# Nanobody swaps against a cyanobacterial SH3 domain-containing protein

The target was an SH3 domain-containing protein from Cyanobacteriota, possibly a single domain of it.

Target sequence: MKRQTLHPFLTTTLATILFGLTATRLLADPISITSDFSAPVTRSGQSGGAVDSNDCGFVPSAPQEVIQVSERMNYLRMSVESEGENPTLLVKGPNGRFCILADSGDGASMSGVWMPGTYEVYVGDEQGQNHQYTLRLSTQQ

Starting nanobody, numbered sequentially rather than by an antibody scheme: QVQLVESGGGLVQAGGSLRLSCAASGFTVSDSQMAWYRQAPGKEREWVAAIGSRSGKTKYADSVKGRFTISRDNAKNTVYLQMNSLKPEDTAVYYCYVAGHSFYWGQGTQVTVSA

Every structure and every effect on binding described here was computed, not measured.

## 1. Position 55

Swapping serine 55 to histidine left predicted binding about level with the starting design, which remained the running best. Ser55 had hydrogen-bonded to target Asp103. His55 bonded to that residue through its backbone and also reached target Ser104 and Asp106, but the extra contacts brought no evident gain.

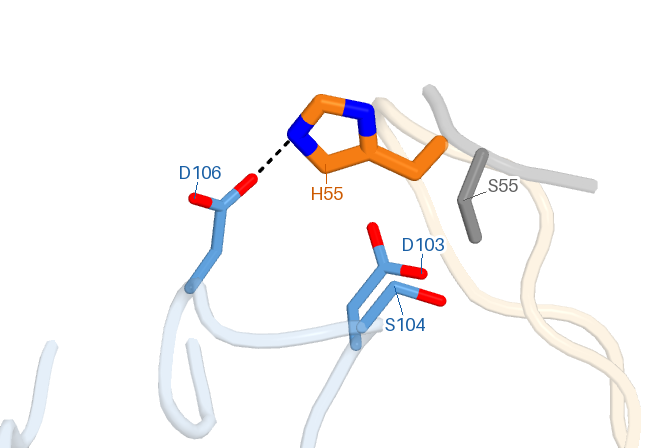
Serine 55 (old side chain, gray) to histidine (new, orange), beside target Asp103, Ser104 and Asp106 (blue). Here and below, any dashes link polar atoms that lie close in one sampled model; the text follows the consensus of the predictions, so the two can differ.

## 2. Positions 31 and 33

Aspartate 31 to asparagine, with glutamine 33 to glutamate, gave a far poorer predicted binder. Asp31 had made no lasting contact, whereas Gln33 had hydrogen-bonded to the backbone of target Cys99 and Leu101 and rested against Ile100. The mutant could not be placed reliably on the target. Glutamate lacks the amide's hydrogen-bond donor, a plausible cause, although neither swap was tested alone.

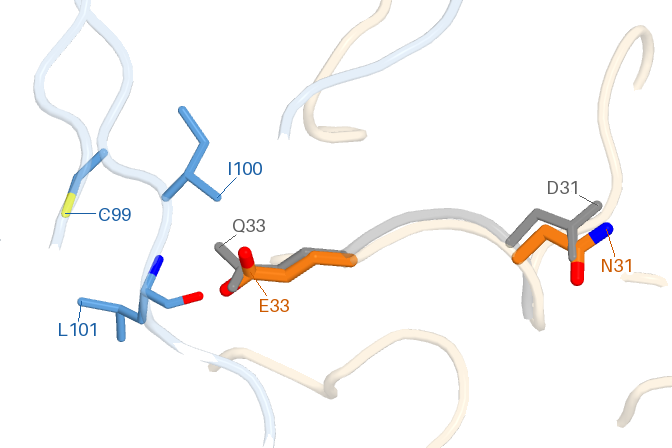
Glutamine 33 to glutamate and aspartate 31 to asparagine, overlaid on the earlier pose near target Cys99, Ile100 and Leu101.

## 3. Position 53

With serine 53 to threonine, predicted binding was essentially unchanged, and the swap was not kept. Thr53 retained a side-chain hydrogen bond to target Asp103. Its backbone bond to that residue disappeared while binder Ser55 gained one, which may have evened things out.

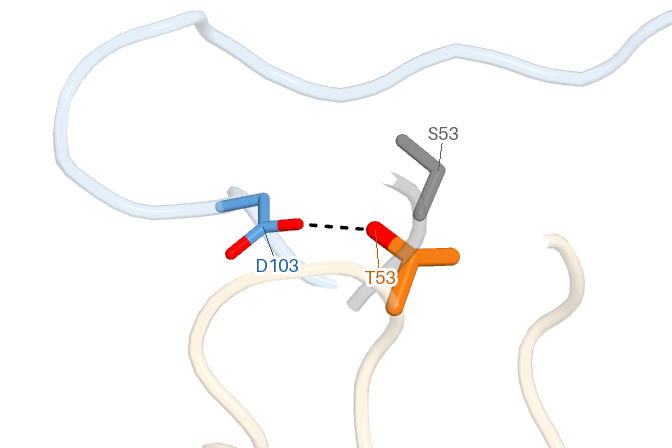
Serine 53 to threonine beside target Asp103.

## 4. Positions 99 and 103

The mutant combining alanine 99 to glutamine and phenylalanine 103 to valine was a poorer predicted binder. Ala99 had only grazed target Ile100 and Ser109, and Phe103 had grazed target Asn95. These faint contacts did not explain the decline, and the mutant's placement was uncertain.

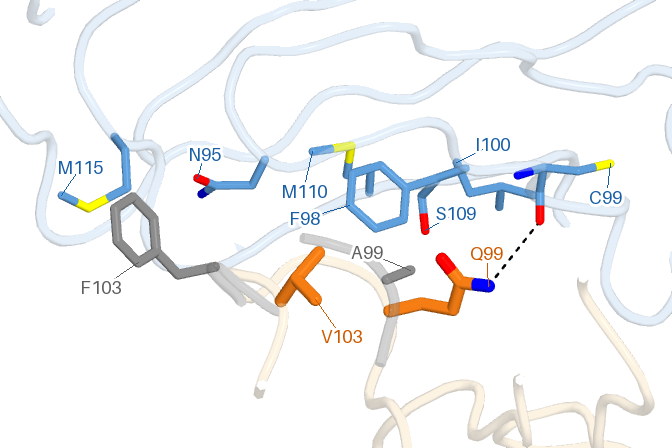
Alanine 99 to glutamine and phenylalanine 103 to valine, near target Asn95, Phe98, Ile100 and Ser109.

## 5. Position 33

On its own, glutamine 33 to valine made the nanobody a far poorer predicted binder. No dependable complex emerged. Valine's short, nonpolar side chain cannot reproduce the bonds from Gln33 to the backbone of target Cys99 and Leu101, suggesting that they anchored the nanobody to this strand.

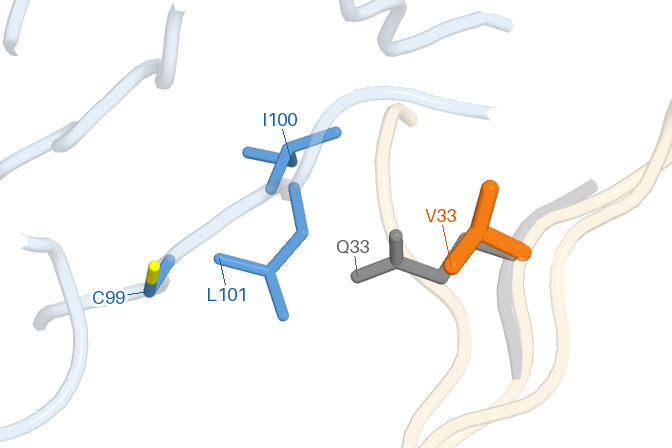
Glutamine 33 to valine, overlaid on the earlier pose near target Cys99, Ile100 and Leu101.

## 6. Positions 33, 101 and 102

Glutamine 33 to valine, histidine 101 to tyrosine and serine 102 to tryptophan together yielded a far poorer predicted binder. His101 had brushed target Ser111, Gly112 and Val113, and Ser102 had lacked a stable partner. The binding mode was unresolved, so the new aromatic rings evidently did not rescue the loss of Gln33.

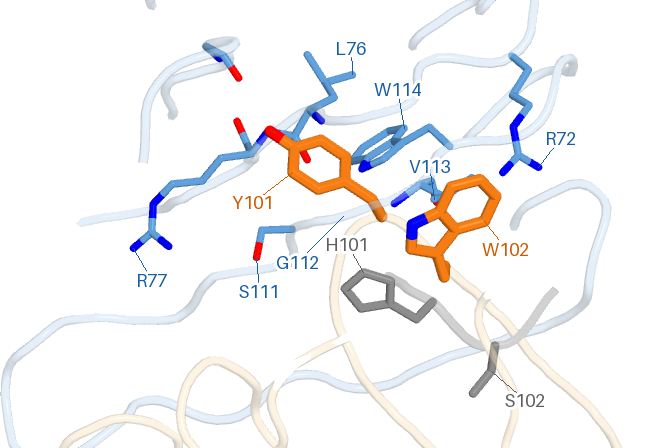
Histidine 101 to tyrosine and serine 102 to tryptophan, overlaid on the earlier pose near target Ser111, Val113 and Trp114.

## 7. Position 99

Alanine 99 to proline produced a better predicted binder, which became the running best. Where Ala99 had skimmed target Ile100 and Ser109, Pro99 sat against Ile100. Proline's ring offers more nonpolar surface to isoleucine and restricts the backbone, so it may also have helped shape the CDR3 loop.

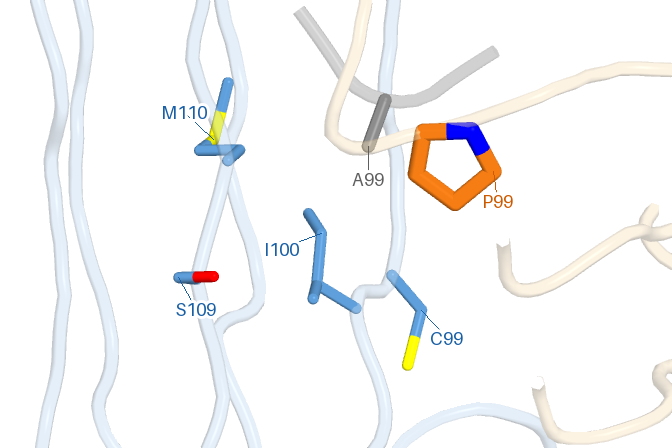
Alanine 99 to proline beside target Cys99, Ile100, Ser109 and Met110.

## 8. Positions 55, 102 and 103

Added to the Pro99 design, serine 55 to asparagine, serine 102 to alanine and phenylalanine 103 to serine gave a poorer predicted binder. In the running best, Phe103 lay among target Val91, Phe98, Met110, Trp114 and Tyr119, whereas Ser103 merely brushed target Asn95. Binder Gly100 also lost its backbone bond to target Ser111. New hydrogen bonds, from Asn55 to target Ser104 and from the Ala102 backbone to target Asn95, apparently could not make up for uncovering the hydrophobic patch.

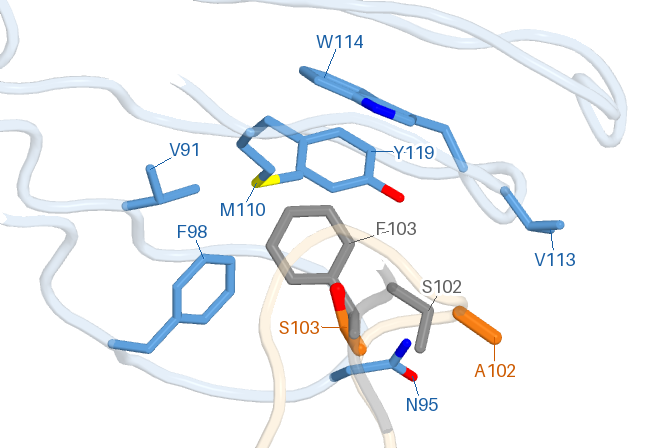
Phenylalanine 103 to serine and serine 102 to alanine, near target Asn95, Phe98, Met110 and Trp114.

## 9. Positions 55, 99 and 103

Serine 55 to asparagine, proline 99 to lysine and phenylalanine 103 to tryptophan made a far poorer predicted binder. The complex could not be modelled with confidence. Lysine replaced the proline beside target Ile100 with a flexible, charged chain, and tryptophan may have fitted the hydrophobic patch badly, but the effects could not be separated.

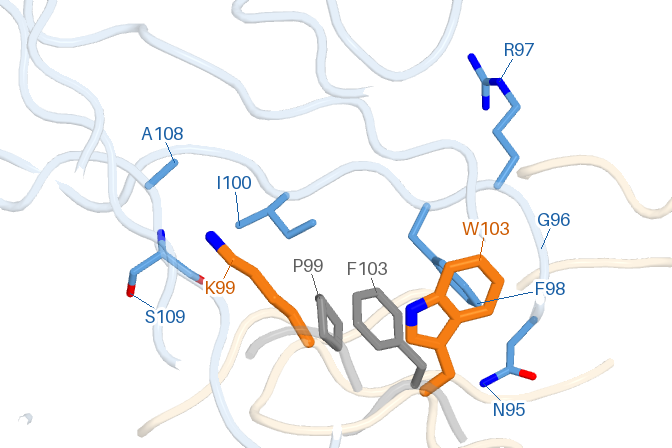
Proline 99 to lysine and phenylalanine 103 to tryptophan, overlaid on the earlier pose near target Asn95, Phe98 and Ile100.

## 10. Position 57

Lysine 57 to arginine was neither a better nor a poorer predicted binder, and the running best stood. Both side chains formed a salt bridge from CDR2 to target Glu126, so either positive group seemed to serve.

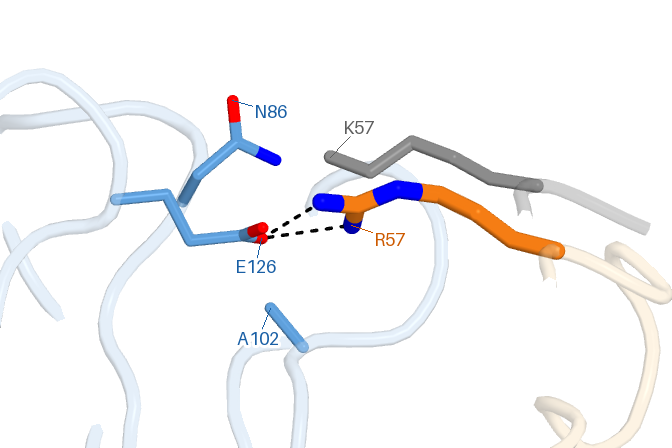
Lysine 57 to arginine beside target Asn86, Ala102 and Glu126.

## 11. Positions 53, 97 and 103

Combining serine 53 to threonine, tyrosine 97 to glycine and phenylalanine 103 to histidine resulted in a far poorer predicted binder. Its orientation on the target was unclear. Because Thr53 had been neutral earlier, the likelier causes were the removal of the Tyr97 ring from target Phe98 and a more polar ring at the hydrophobic patch.

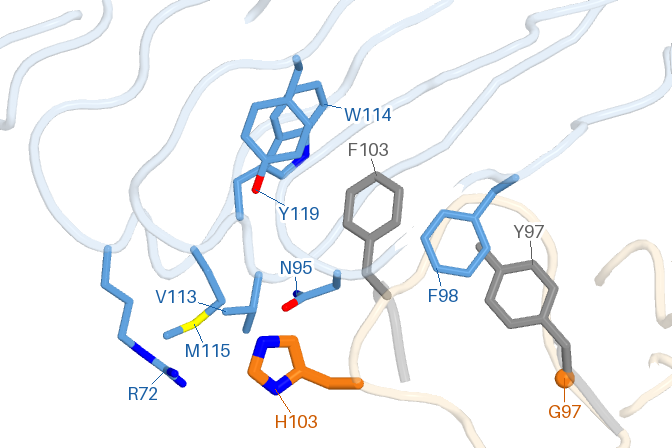
Tyrosine 97 to glycine and phenylalanine 103 to histidine, overlaid on the earlier pose near target Phe98, Trp114 and Tyr119.

## 12. Positions 52 and 54

Glycine 52 to phenylalanine, paired with arginine 54 to asparagine, gave a poorer predicted binder. Phe52 gained contact with target Leu101, Ala102 and Asp103, but Asn54 lacked the arginine's salt bridge to target Asp106 and backbone bond to Asp103. Binder Gln33 also lost its bond to target Cys99, and Ser53 its backbone bond to target Asp103. The added packing seemingly did not offset these polar losses.

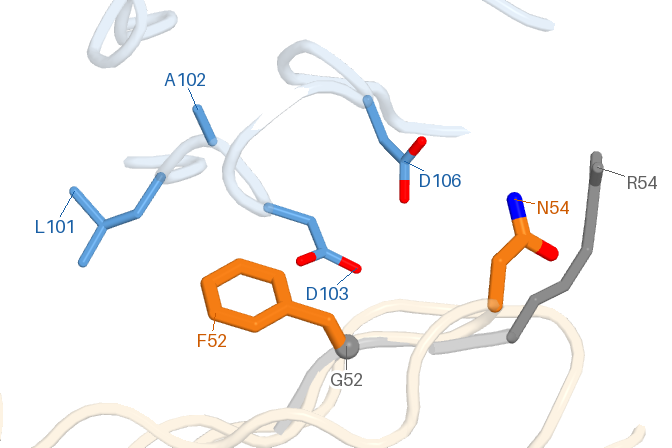
Glycine 52 to phenylalanine and arginine 54 to asparagine, with the old binder overlaid on the new pose near target Leu101, Asp103 and Asp106.

## 13. Position 33

Swapping glutamine 33 to phenylalanine left a far poorer predicted binder, with no reliable bound arrangement. Like valine, the larger ring cannot hydrogen-bond to the backbone of target Cys99 and Leu101, which pointed to a need for polar groups rather than bulk.

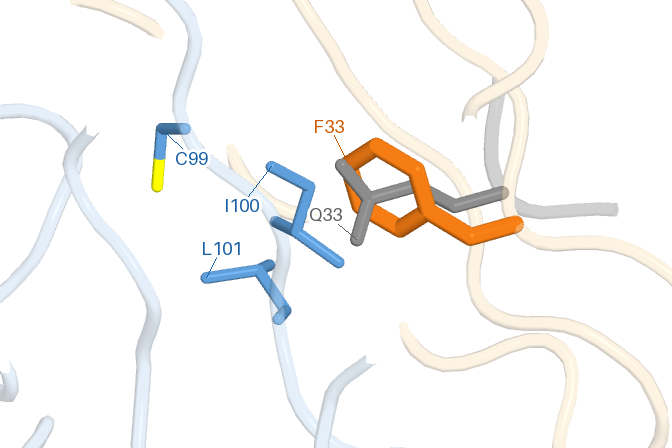
Glutamine 33 to phenylalanine beside target Cys99, Ile100 and Leu101.

## 14. Positions 33 and 101

The mutant carrying glutamine 33 to isoleucine and histidine 101 to threonine was a far poorer predicted binder. His101 had paired backbone to backbone with target Ser111, but the new model was too uncertain to show whether that bond survived. Given the earlier mutants, losing the Gln33 amide was probably cause enough.

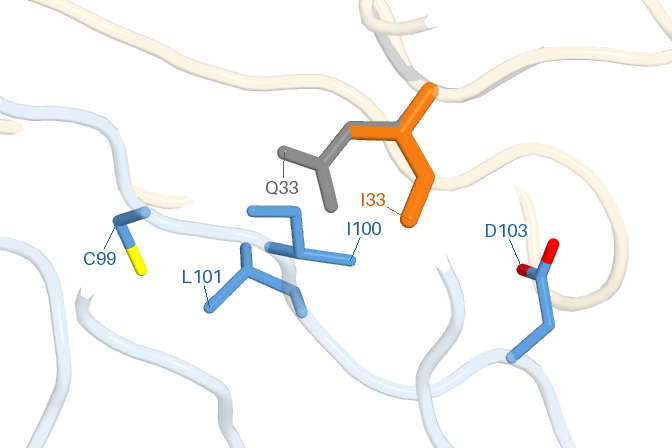
Glutamine 33 to isoleucine, overlaid on the earlier pose near target Cys99, Ile100 and Leu101.

## 15. Positions 52 and 53

Glycine 52 to arginine and serine 53 to alanine gave a far better predicted binder, and both were carried forward. Gly52 had scarcely reached target Asp103. Arg52 stretched along target Leu101 and Asp103, hydrogen-bonded to the Ala102 backbone and formed a salt bridge with Glu126. Ala53 kept only its backbone bond to target Asp103.

Elsewhere, binder Ser55 gained a backbone bond to target Asp103, binder Lys59 bonded to the backbone of target Asp55, and binder Gly100 lost its bonds to target Ser111. A long, positive side chain plausibly suited this acidic surface, although the arginine was never tested alone.

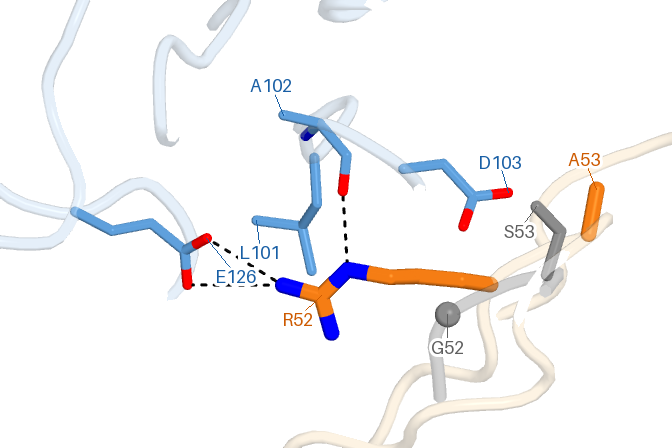
Glycine 52 to arginine and serine 53 to alanine, beside target Leu101, Ala102, Asp103 and Glu126.

## 16. Positions 97 and 103

Against the new running best, tyrosine 97 to lysine with phenylalanine 103 to leucine was a poorer predicted binder. Tyr97 had leaned on target Phe98, whereas Lys97 found no consistent partner. Phe103, by now against target Asn95, gave way to a leucine touching target Val113 and Met115. Binder Arg54 also lost its salt bridge to target Asp106, so several changes may have contributed.

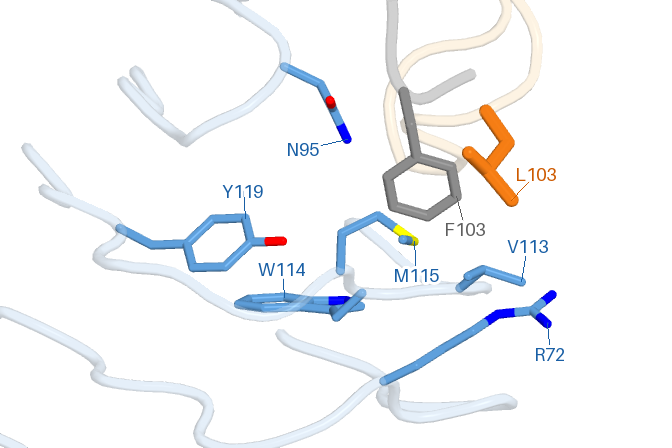
Phenylalanine 103 to leucine near target Asn95, Val113, Trp114 and Met115.

## 17. Positions 54, 101 and 103

Arginine 54 to lysine, histidine 101 to phenylalanine and phenylalanine 103 to proline produced a far better predicted binder, which became the running best. His101 had only grazed target Ser111, but Phe101 nestled among target Met78, Phe98, Met110, Ser111, Gly112, Trp114 and Tyr119. Pro103 met target Gly96 in place of Asn95. Lys54 preserved the arginine's bonds to target Asp103 and Asp106 and added contact with Ser104.

Binder Tyr37 gained a hydrogen bond to target Asp55, and binder Lys59 one to the backbone of target Asn54. Lys59 also traded its salt bridge with target Glu126 for simple contact, and binder Tyr97 left target Phe98. Filling the hydrophobic patch from position 101 was the likeliest source of the gain, though no mutant isolated it.

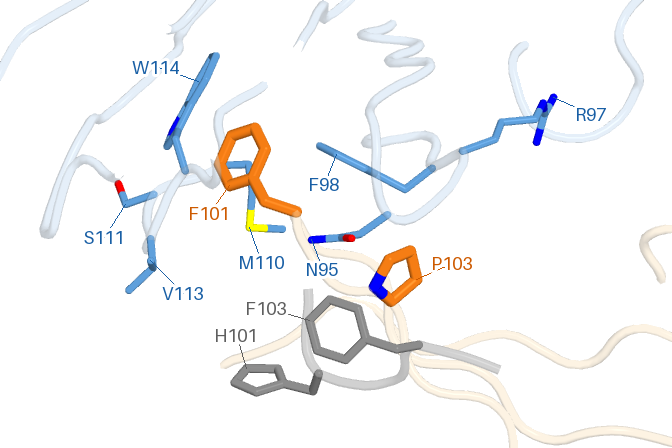
Histidine 101 to phenylalanine and phenylalanine 103 to proline, with the old binder overlaid on the new pose near target Phe98, Met110 and Trp114.

## The best design and what the predictions favored

Mutant 17 was the best overall, a far better predicted binder than the start, with a confidently modelled interface. It carried Arg52, Ala53, Lys54, Pro99, Phe101 and Pro103.

Final sequence: QVQLVESGGGLVQAGGSLRLSCAASGFTVSDSQMAWYRQAPGKEREWVAAIRAKSGKTKYADSVKGRFTISRDNAKNTVYLQMNSLKPEDTAVYYCYVPGFSPYWGQGTQVTVSA

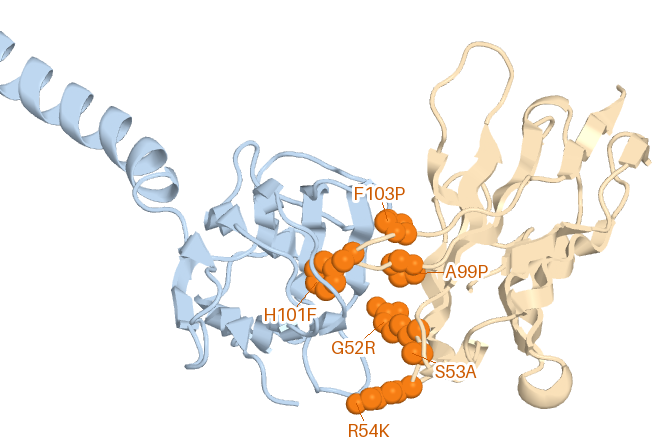
The final complex, with the target pale blue, the binder pale orange and side chains that differ from the start as orange spheres.

The predictions favored a glutamine at binder position 33, bonded to the target backbone at Cys99 and Leu101. In CDR2, they favored positive side chains at 52 and 54, facing target Glu126 and Asp106, with the backbone of positions 53 to 55 holding target Asp103. In CDR3, they favored proline at 99 against target Ile100 and a phenylalanine in the patch around target Phe98, Met110, Trp114 and Tyr119, supplied in the best design by position 101.

The clearest thing to avoid was replacing binder Gln33, since every mutant that did so was a far poorer predicted binder. Long polar residues at 99 and the removal of Tyr97 also fared badly, though only ever tested alongside other swaps. Replacing Phe103 accompanied a gain only when proline took its place and Phe101 covered the patch. Conservative single swaps at 53 and 57, and extra contacts from 55, made little predicted difference.